# Editing a nanobody against a tetratricopeptide repeat protein

The target was a tetratricopeptide repeat protein from Planctomycetaceae.

Target sequence: MAAEDQIYDEALKLKEAGDIEAAVAKWFEGIELNPNHAITHSALAVHLHRLGRKEEAVKHAKRVTEIEPNDAFSFTQLSVICQRCGLIPEAEEAMARAHMISGHRH

Starting nanobody, numbered sequentially: QVQLVESGGGLVQAGGSLRLSCAASGRTSSIVIMGWFRQAPGKEREFVAAIIWEEGITYYADSVKGRFTISRDNAKNTVYLQMNSLKPEDTAVYYCAAAVILYRFGTREGYHYWGQGTQVTVSS

Predicted structure:
């Protein structure tokens, strides 16, 4: 189990204990260790939005699409985060991209 | 801290319908997506459908599109899978799953909580 996966799990336990601020801080430690750890960027996107840090949430959701550009689900996630942050044109663009990728996966 | 309990499985003839339910309890406010997976004998557990909790956006595996519908009841913290036009190939144990992040939710890797499963058997 890689060190960034262990850090991810520790952060998830902090989140489950109700301490979202501590969980986010721990997930940032994981990103410092591995800037390409897609699941940690996904967790940050969700939880930074819950903390009201909307611009950062979108940044991390975008990062997942860069790490996994052929995964329709990474663009769906970006669309959801953008929509929650009030970025409607960006949400529509990301969803259209997700549908294009899904169409090629027939 | 989240428990998932499936119900509604059973034996049904090909062409028939069945409705599965999955009730979530515990710290359900952290759930961002719920889904259904299935596992046939000798096969890996495979994605069936998912619903993003707040937005109600749904996703389906190609093999079930047009026949299965995932939905939710916000007041009951419950997700449903309406399965129509059932085929013998749909025979499997169906598992409810839930996650607190939106990551690879077309795979089991994307989910943190799992139910014990409910058997669906479709006879020819």
């Amino acid at each position: 189990m890689a060190a960034e996966d262990q850090i991810y799990d520790e952060a998830l336990k902090l989140k489950e204990a109700g301490d979202i601020e501590a969980a986010v801080a721990k997930w940032f430690e994981g990103i410092e260790l591995n800037p390409n750890h897609a699941i940690t960027h996904s967790a940050l996107a969700v939880h930074l939005h819950r903390l009201g840090r909307k611009e950062e949430a979108v940044k991390h959701a975008k990062r997942v699409t860069e790490i996994e550009p052929n995964d329709a689900f990474s663009f769906t996630q970006l669309s959801v985060i953008c929509q929650r942050c009030g970025l409607i044109p960006e949400a529509e663009e990301a969803m259209a991209r997700a549908h294009m990728i899904s169409g090629h996966r027939h | 801290q989240v428990q998932l309990v499936e119900s509604g499985g059973g034996l049904v003839q090909a062409g028939g319908s069945l409705r599965l339910s999955c009730a979530a309890s515990g710290r359900t406010s952290s759930i961002v997506i719920m889904g259904w997976f299935r596992q046939a004998p000798g096969k890996e557990r495979e994605f069936v459908a998912a619903i993003i909790w707040e937005e109600g956006i749904t996703y389906y595996a190609d093999s079930v599109k047009g026949r299965f519908t995932i939905s939710r009841d916000n007041a009951k913290n419950t997700v449903y899978l309406q399965m129509n036009s059932l085929k013998p190939e749909d025979t499997a144990v169906y598992y409810c799953a839930a996650a607190v992040i939106l990551y690879r939710f077309g795979t089991r890797e994307g989910y943190h909580y799992w139910g014990q499963g409910t058997q669906v058997t479709v006879s020819s």

All structures and outcomes here came from computed predictions, not measurements.

## 1. L102M

Leu102, in the binder's CDR3, rested against Gln77 and Val80 on a target helix. Methionine was predicted to boost binding greatly, and this candidate became the running best. Met102 kept those contacts and added the target's Ile81, probably because its longer, flexible chain reached farther.

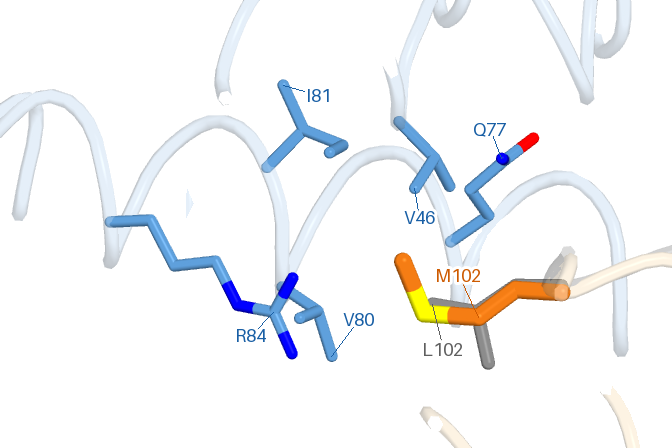
L102M, with the old side chain gray, the new one orange, and target residues including Gln77, Val80 and Ile81 blue. Here and below, any dashes link polar atoms that lie close in one sampled model; a bond that most other predictions lack is treated as absent in the text.

## 2. I52L

Ile52 in CDR2 grazed the target's Thr76, Val80 and Arg84. The leucine candidate was a much poorer predicted binder. Leu52 brushed only Val80, while the binder's Tyr59 lost a hydrogen bond to Thr76. Moving the side chain's branch point may have unsettled its neighbors.

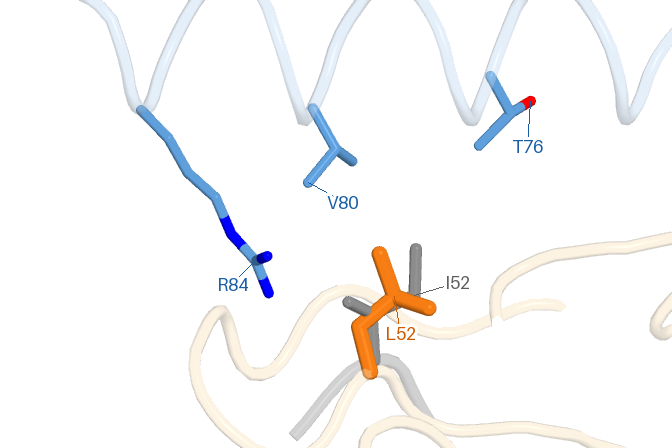
I52L beside target Thr76, Val80 and Arg84.

## 3. F105E

CDR3's Phe105 lay against the target's helical Phe73 and Thr76. Glutamate was computed to be strongly unfavorable. No reliable pose emerged, so its contacts were unknown, but a charge probably suited this aromatic patch poorly.

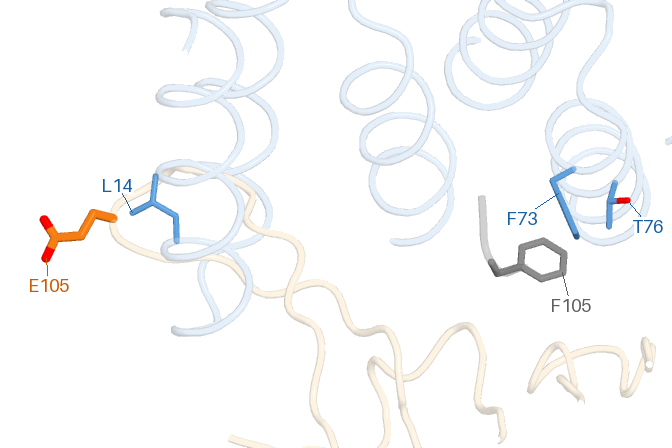
F105E overlaid on the earlier pose, near target Phe73 and Thr76.

## 4. Y103F

Tyr103 in CDR3 nestled among the target's Ala38, Ile39, Ser42 and Glu68, hydrogen bonding to the last. Phenylalanine underperformed in silico. It kept the other contacts but lost Glu68, suggesting that the hydroxyl mattered.

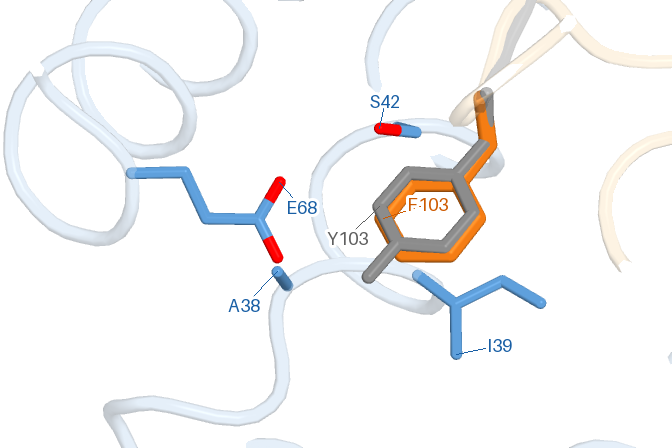
Y103F among target Ala38, Ile39, Ser42 and Glu68.

## 5. Y113T

CDR3's Tyr113 touched and hydrogen bonded to the target's Glu16. Threonine left predicted binding about the same and was not kept. It made no consistent contact, but the binder's His112 gained a hydrogen bond to Glu16, perhaps compensating.

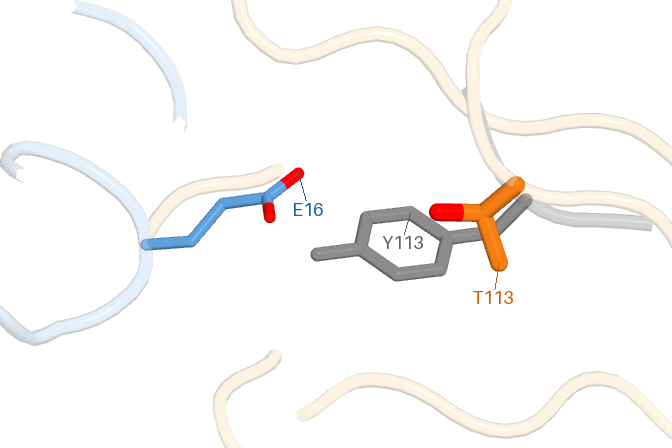
Y113T with target Glu16.

## 6. R27N

Arg27 in CDR1 hydrogen bonded to the backbone of the target's Glu16. Asparagine was expected to help, and it joined Met102 in the running best. Asn27 only skimmed Glu16, and the binder's Tyr113 lost its packing there, so the contacts did not explain the gain.

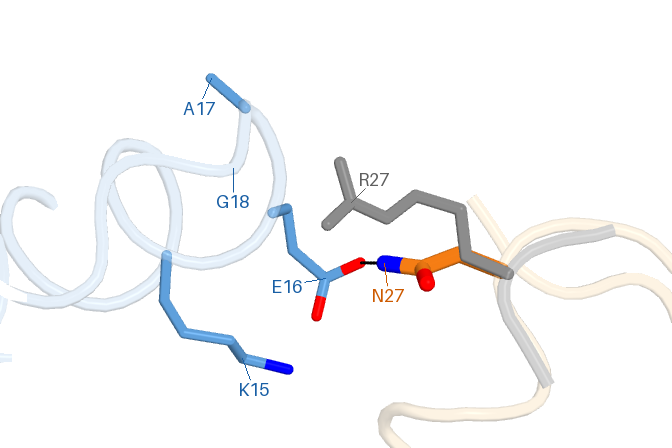
R27N near target Lys15, Glu16 and Ala17.

## 7. V100D

Val100 in CDR3 leaned on the target's Lys15. Aspartate was predicted to diminish binding. It formed a salt bridge with Lys15 but sat close to the target's Glu16, where repulsion between like charges may have outweighed the benefit.

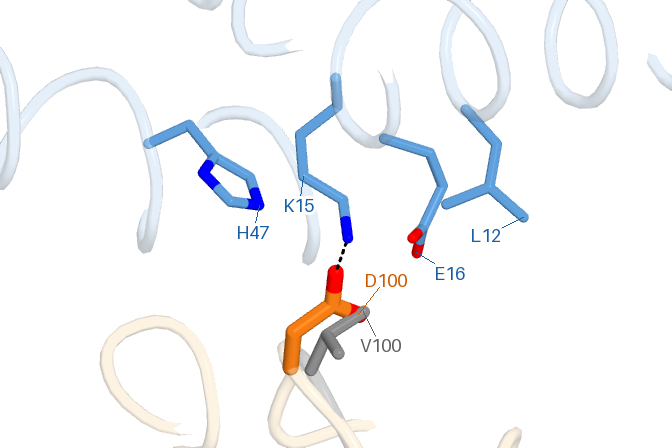
V100D beside target Lys15 and Glu16.

## 8. V32E

CDR1's Val32 made only glancing contact with the target's Val46. The glutamate candidate outperformed the running best in silico and replaced it. Glu32 settled against Val46 and formed salt bridges with the target's Arg50 and Arg84, apparently matching a positive patch on the helices.

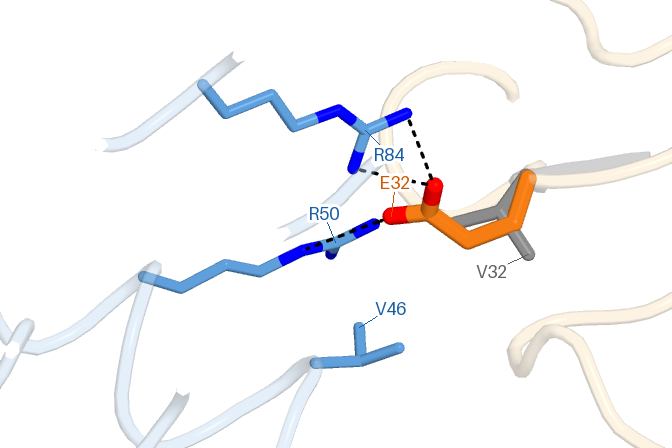
V32E with target Val46, Arg50 and Arg84.

## 9. Y59H

Tyr59 in CDR2 contacted the target's Phe73 and Thr76, with a hydrogen bond to the threonine. Histidine was computed to be roughly neutral and was not adopted. His59 retained only Phe73, hinting that a ring there was enough.

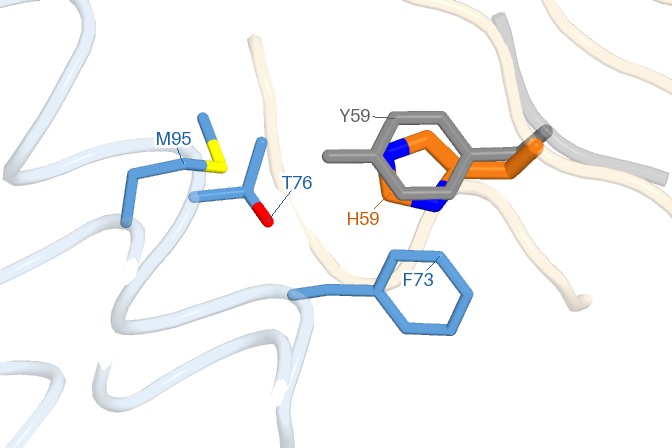
Y59H near target Phe73, Thr76 and Met95.

## 10. S29F

CDR1's Ser29 scarcely reached the target's Arg50. With phenylalanine, predicted binding hardly moved, so serine stayed. Phe29 made a backbone hydrogen bond to Arg50, but its ring apparently found nothing to lie against.

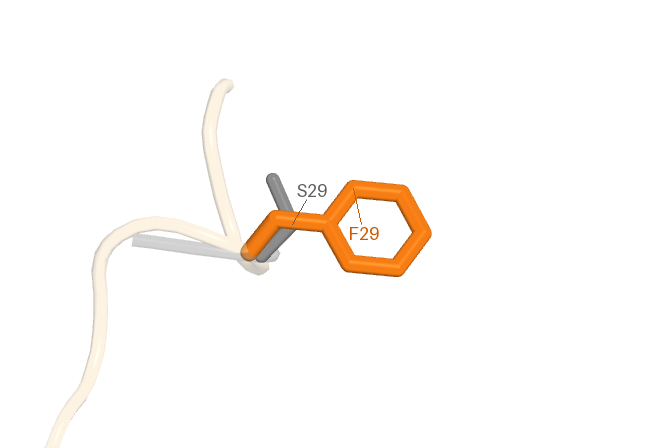
S29F, with no target residue close enough to draw.

## 11. R104S

Arg104 in CDR3 formed a salt bridge with Glu68 in a target loop. The serine candidate was a comparable predicted binder and was not carried forward. Ser104 lost the bridge and just brushed the target's Phe73. Packing shifted elsewhere, with the binder's Ile33 and Ile52 now meeting Phe73, possibly offsetting the loss.

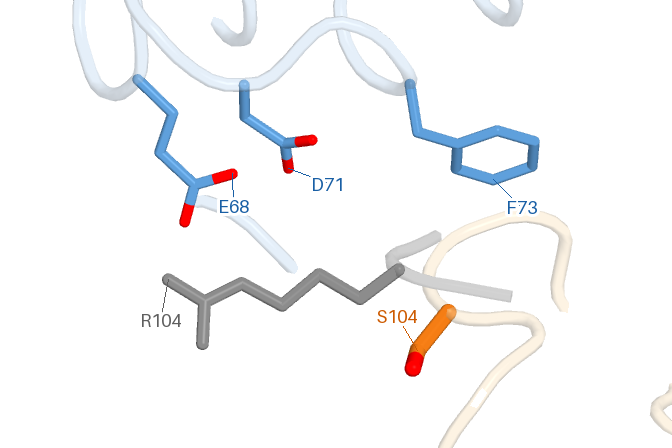
R104S beside target Glu68, Asp71 and Phe73.

## 12. Y103I

The binder's Tyr103 spanned the target's Ala38, Ile39, Ser42 and Glu68. Isoleucine was expected to hurt badly. It gave up those contacts and merely grazed the target's Phe73, probably being too short and branched to fill the ring's place.

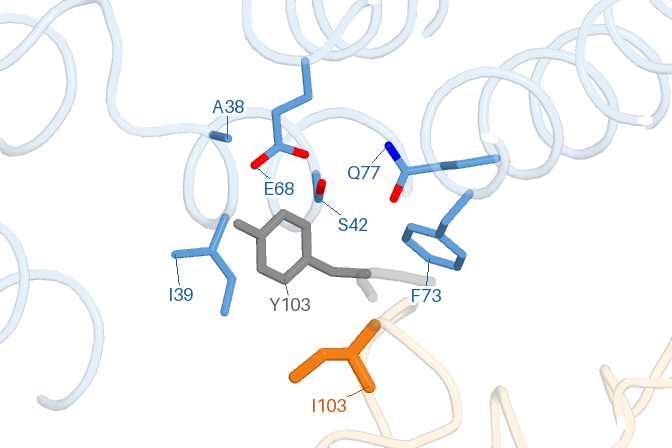
Y103I with target Ala38, Ile39, Ser42, Glu68 and Phe73.

## 13. M102G

The binder's Met102 lay along the target's Gln77, Val80 and Ile81. Glycine made a poorer predicted binder. Only faint contacts with the target's Ser42 and Gln77 remained at this position, and rearranged packing nearby apparently could not replace the hydrophobic side chain.

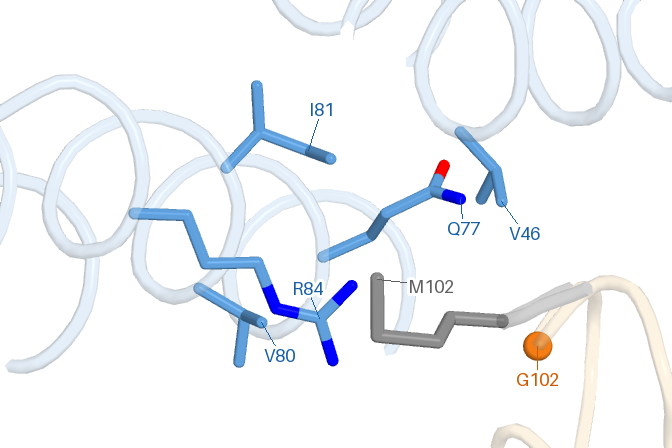
M102G near target Gln77, Val80 and Ile81.

## 14. E32D

The binder's Glu32 touched the target's Val46 and paired with Arg50 and Arg84. Aspartate was predicted to diminish binding sharply. Only the Arg84 bridge survived. Since the charge was unchanged, the likely cause was a side chain one carbon too short.

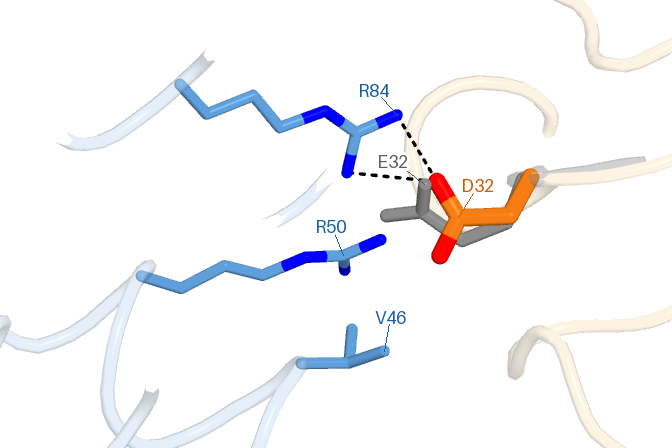
E32D with target Val46, Arg50 and Arg84.

## 15. Y103D

The binder's Tyr103 set its ring against a target helix and hydrogen bonded to the target's Glu68. Aspartate underperformed by a wide margin in silico. It touched the target's Ile39 and hydrogen bonded to Ser42, but brought negative charge near Glu68, which lost its bridge to the binder's Arg104. Repulsion probably compounded the loss of the ring.

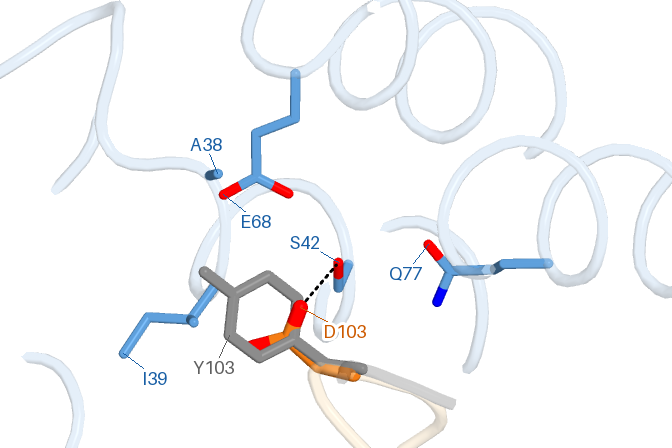
Y103D among target Ile39, Ser42 and Glu68.

## 16. Y113F

In the running best, Tyr113 hydrogen bonded to the target's Glu16. Phenylalanine made little computed difference, and tyrosine remained. Phe113 rested against Glu16 instead. As with threonine, the result suggested that this hydrogen bond was dispensable.

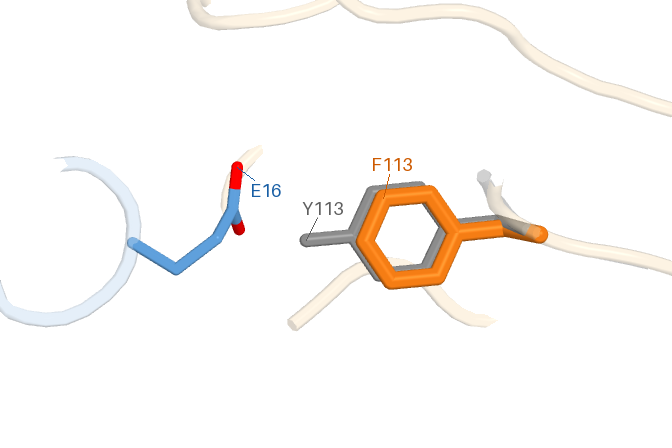
Y113F beside target Glu16.

## 17. I101V

Ile101 in CDR3 sat against the target's helical Ile39 and Ala43. Trimming it to valine was computed to be unfavorable. Val101 kept those partners, but the binder's Tyr59 and Phe105 lost packing against the target's Thr76, while other residues gained it at Phe73. The smaller side chain may have shifted how the nanobody sat.

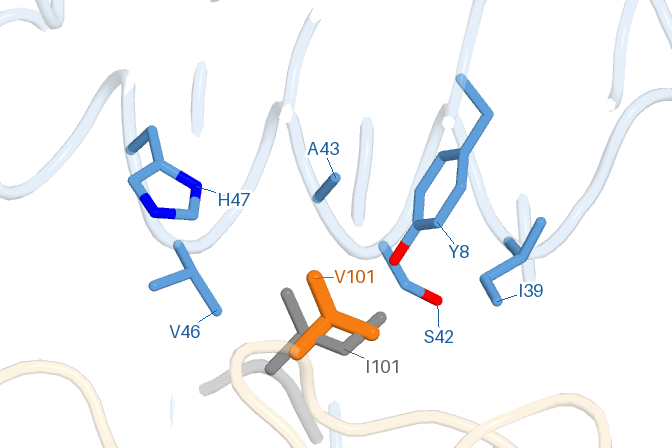
I101V near target Ile39, Ser42 and Ala43.

## 18. Y103R

The binder's Tyr103 combined packing against the target's Ala38, Ile39 and Ser42 with a hydrogen bond to Glu68. Arginine was expected to hurt. It kept the helix contacts and formed a salt bridge with Glu68, so contacts alone did not explain the decline. A flexible chain may have fitted less snugly than a rigid ring.

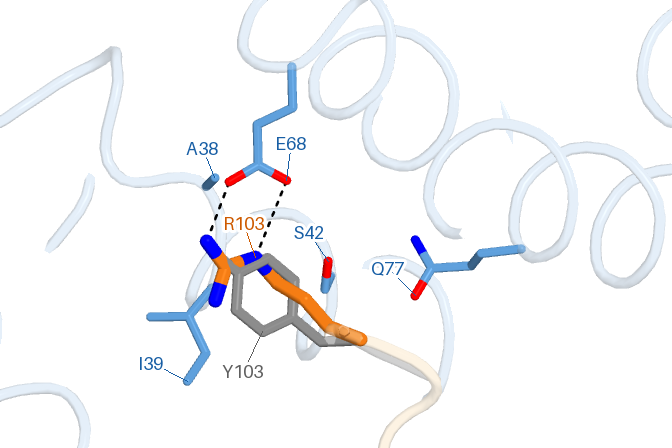
Y103R among target Ala38, Ile39, Ser42 and Glu68.

## The final design and what the target wants

The overall best carried L102M, R27N and V32E. It was a far better predicted binder than the start, with a confidently modelled interface.

Final sequence: QVQLVESGGGLVQAGGSLRLSCAASGNTSSIEIMGWFRQAPGKEREFVAAIIWEEGITYYADSVKGRFTISRDNAKNTVYLQMNSLKPEDTAVYYCAAAVIMYRFGTREGYHYWGQGTQVTVSS

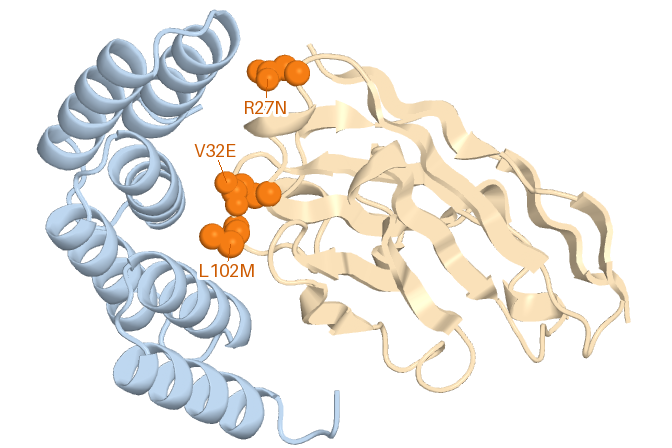
The final complex, with the target pale blue, the binder pale orange and the edited side chains as orange spheres.

The predictions favored a largely hydrophobic CDR3 at the heart of the interface. That meant isoleucine at binder position 101 against the target's Ile39 and Ala43, methionine at 102 reaching Ile81, and phenylalanine at 105 against Phe73 and Thr76. At 103, tyrosine beat every replacement tried, probably because it offered both a ring for the helix and a hydroxyl for the target's Glu68.

Outside CDR3, they favored glutamate at binder position 32, long enough to reach the target's Arg50 as well as Arg84. Isoleucine at 52 and asparagine at 27 were also preferred, despite their slight contact. Positions 29, 59, 104 and 113 tolerated the edits tried.

The predictions argued against shortening binder residues 32, 101 or 102, swapping Ile52 for leucine, or removing the rings at 103 and 105. They also disfavored acidic side chains beside the target's Glu16 or Glu68, or against its Phe73 patch.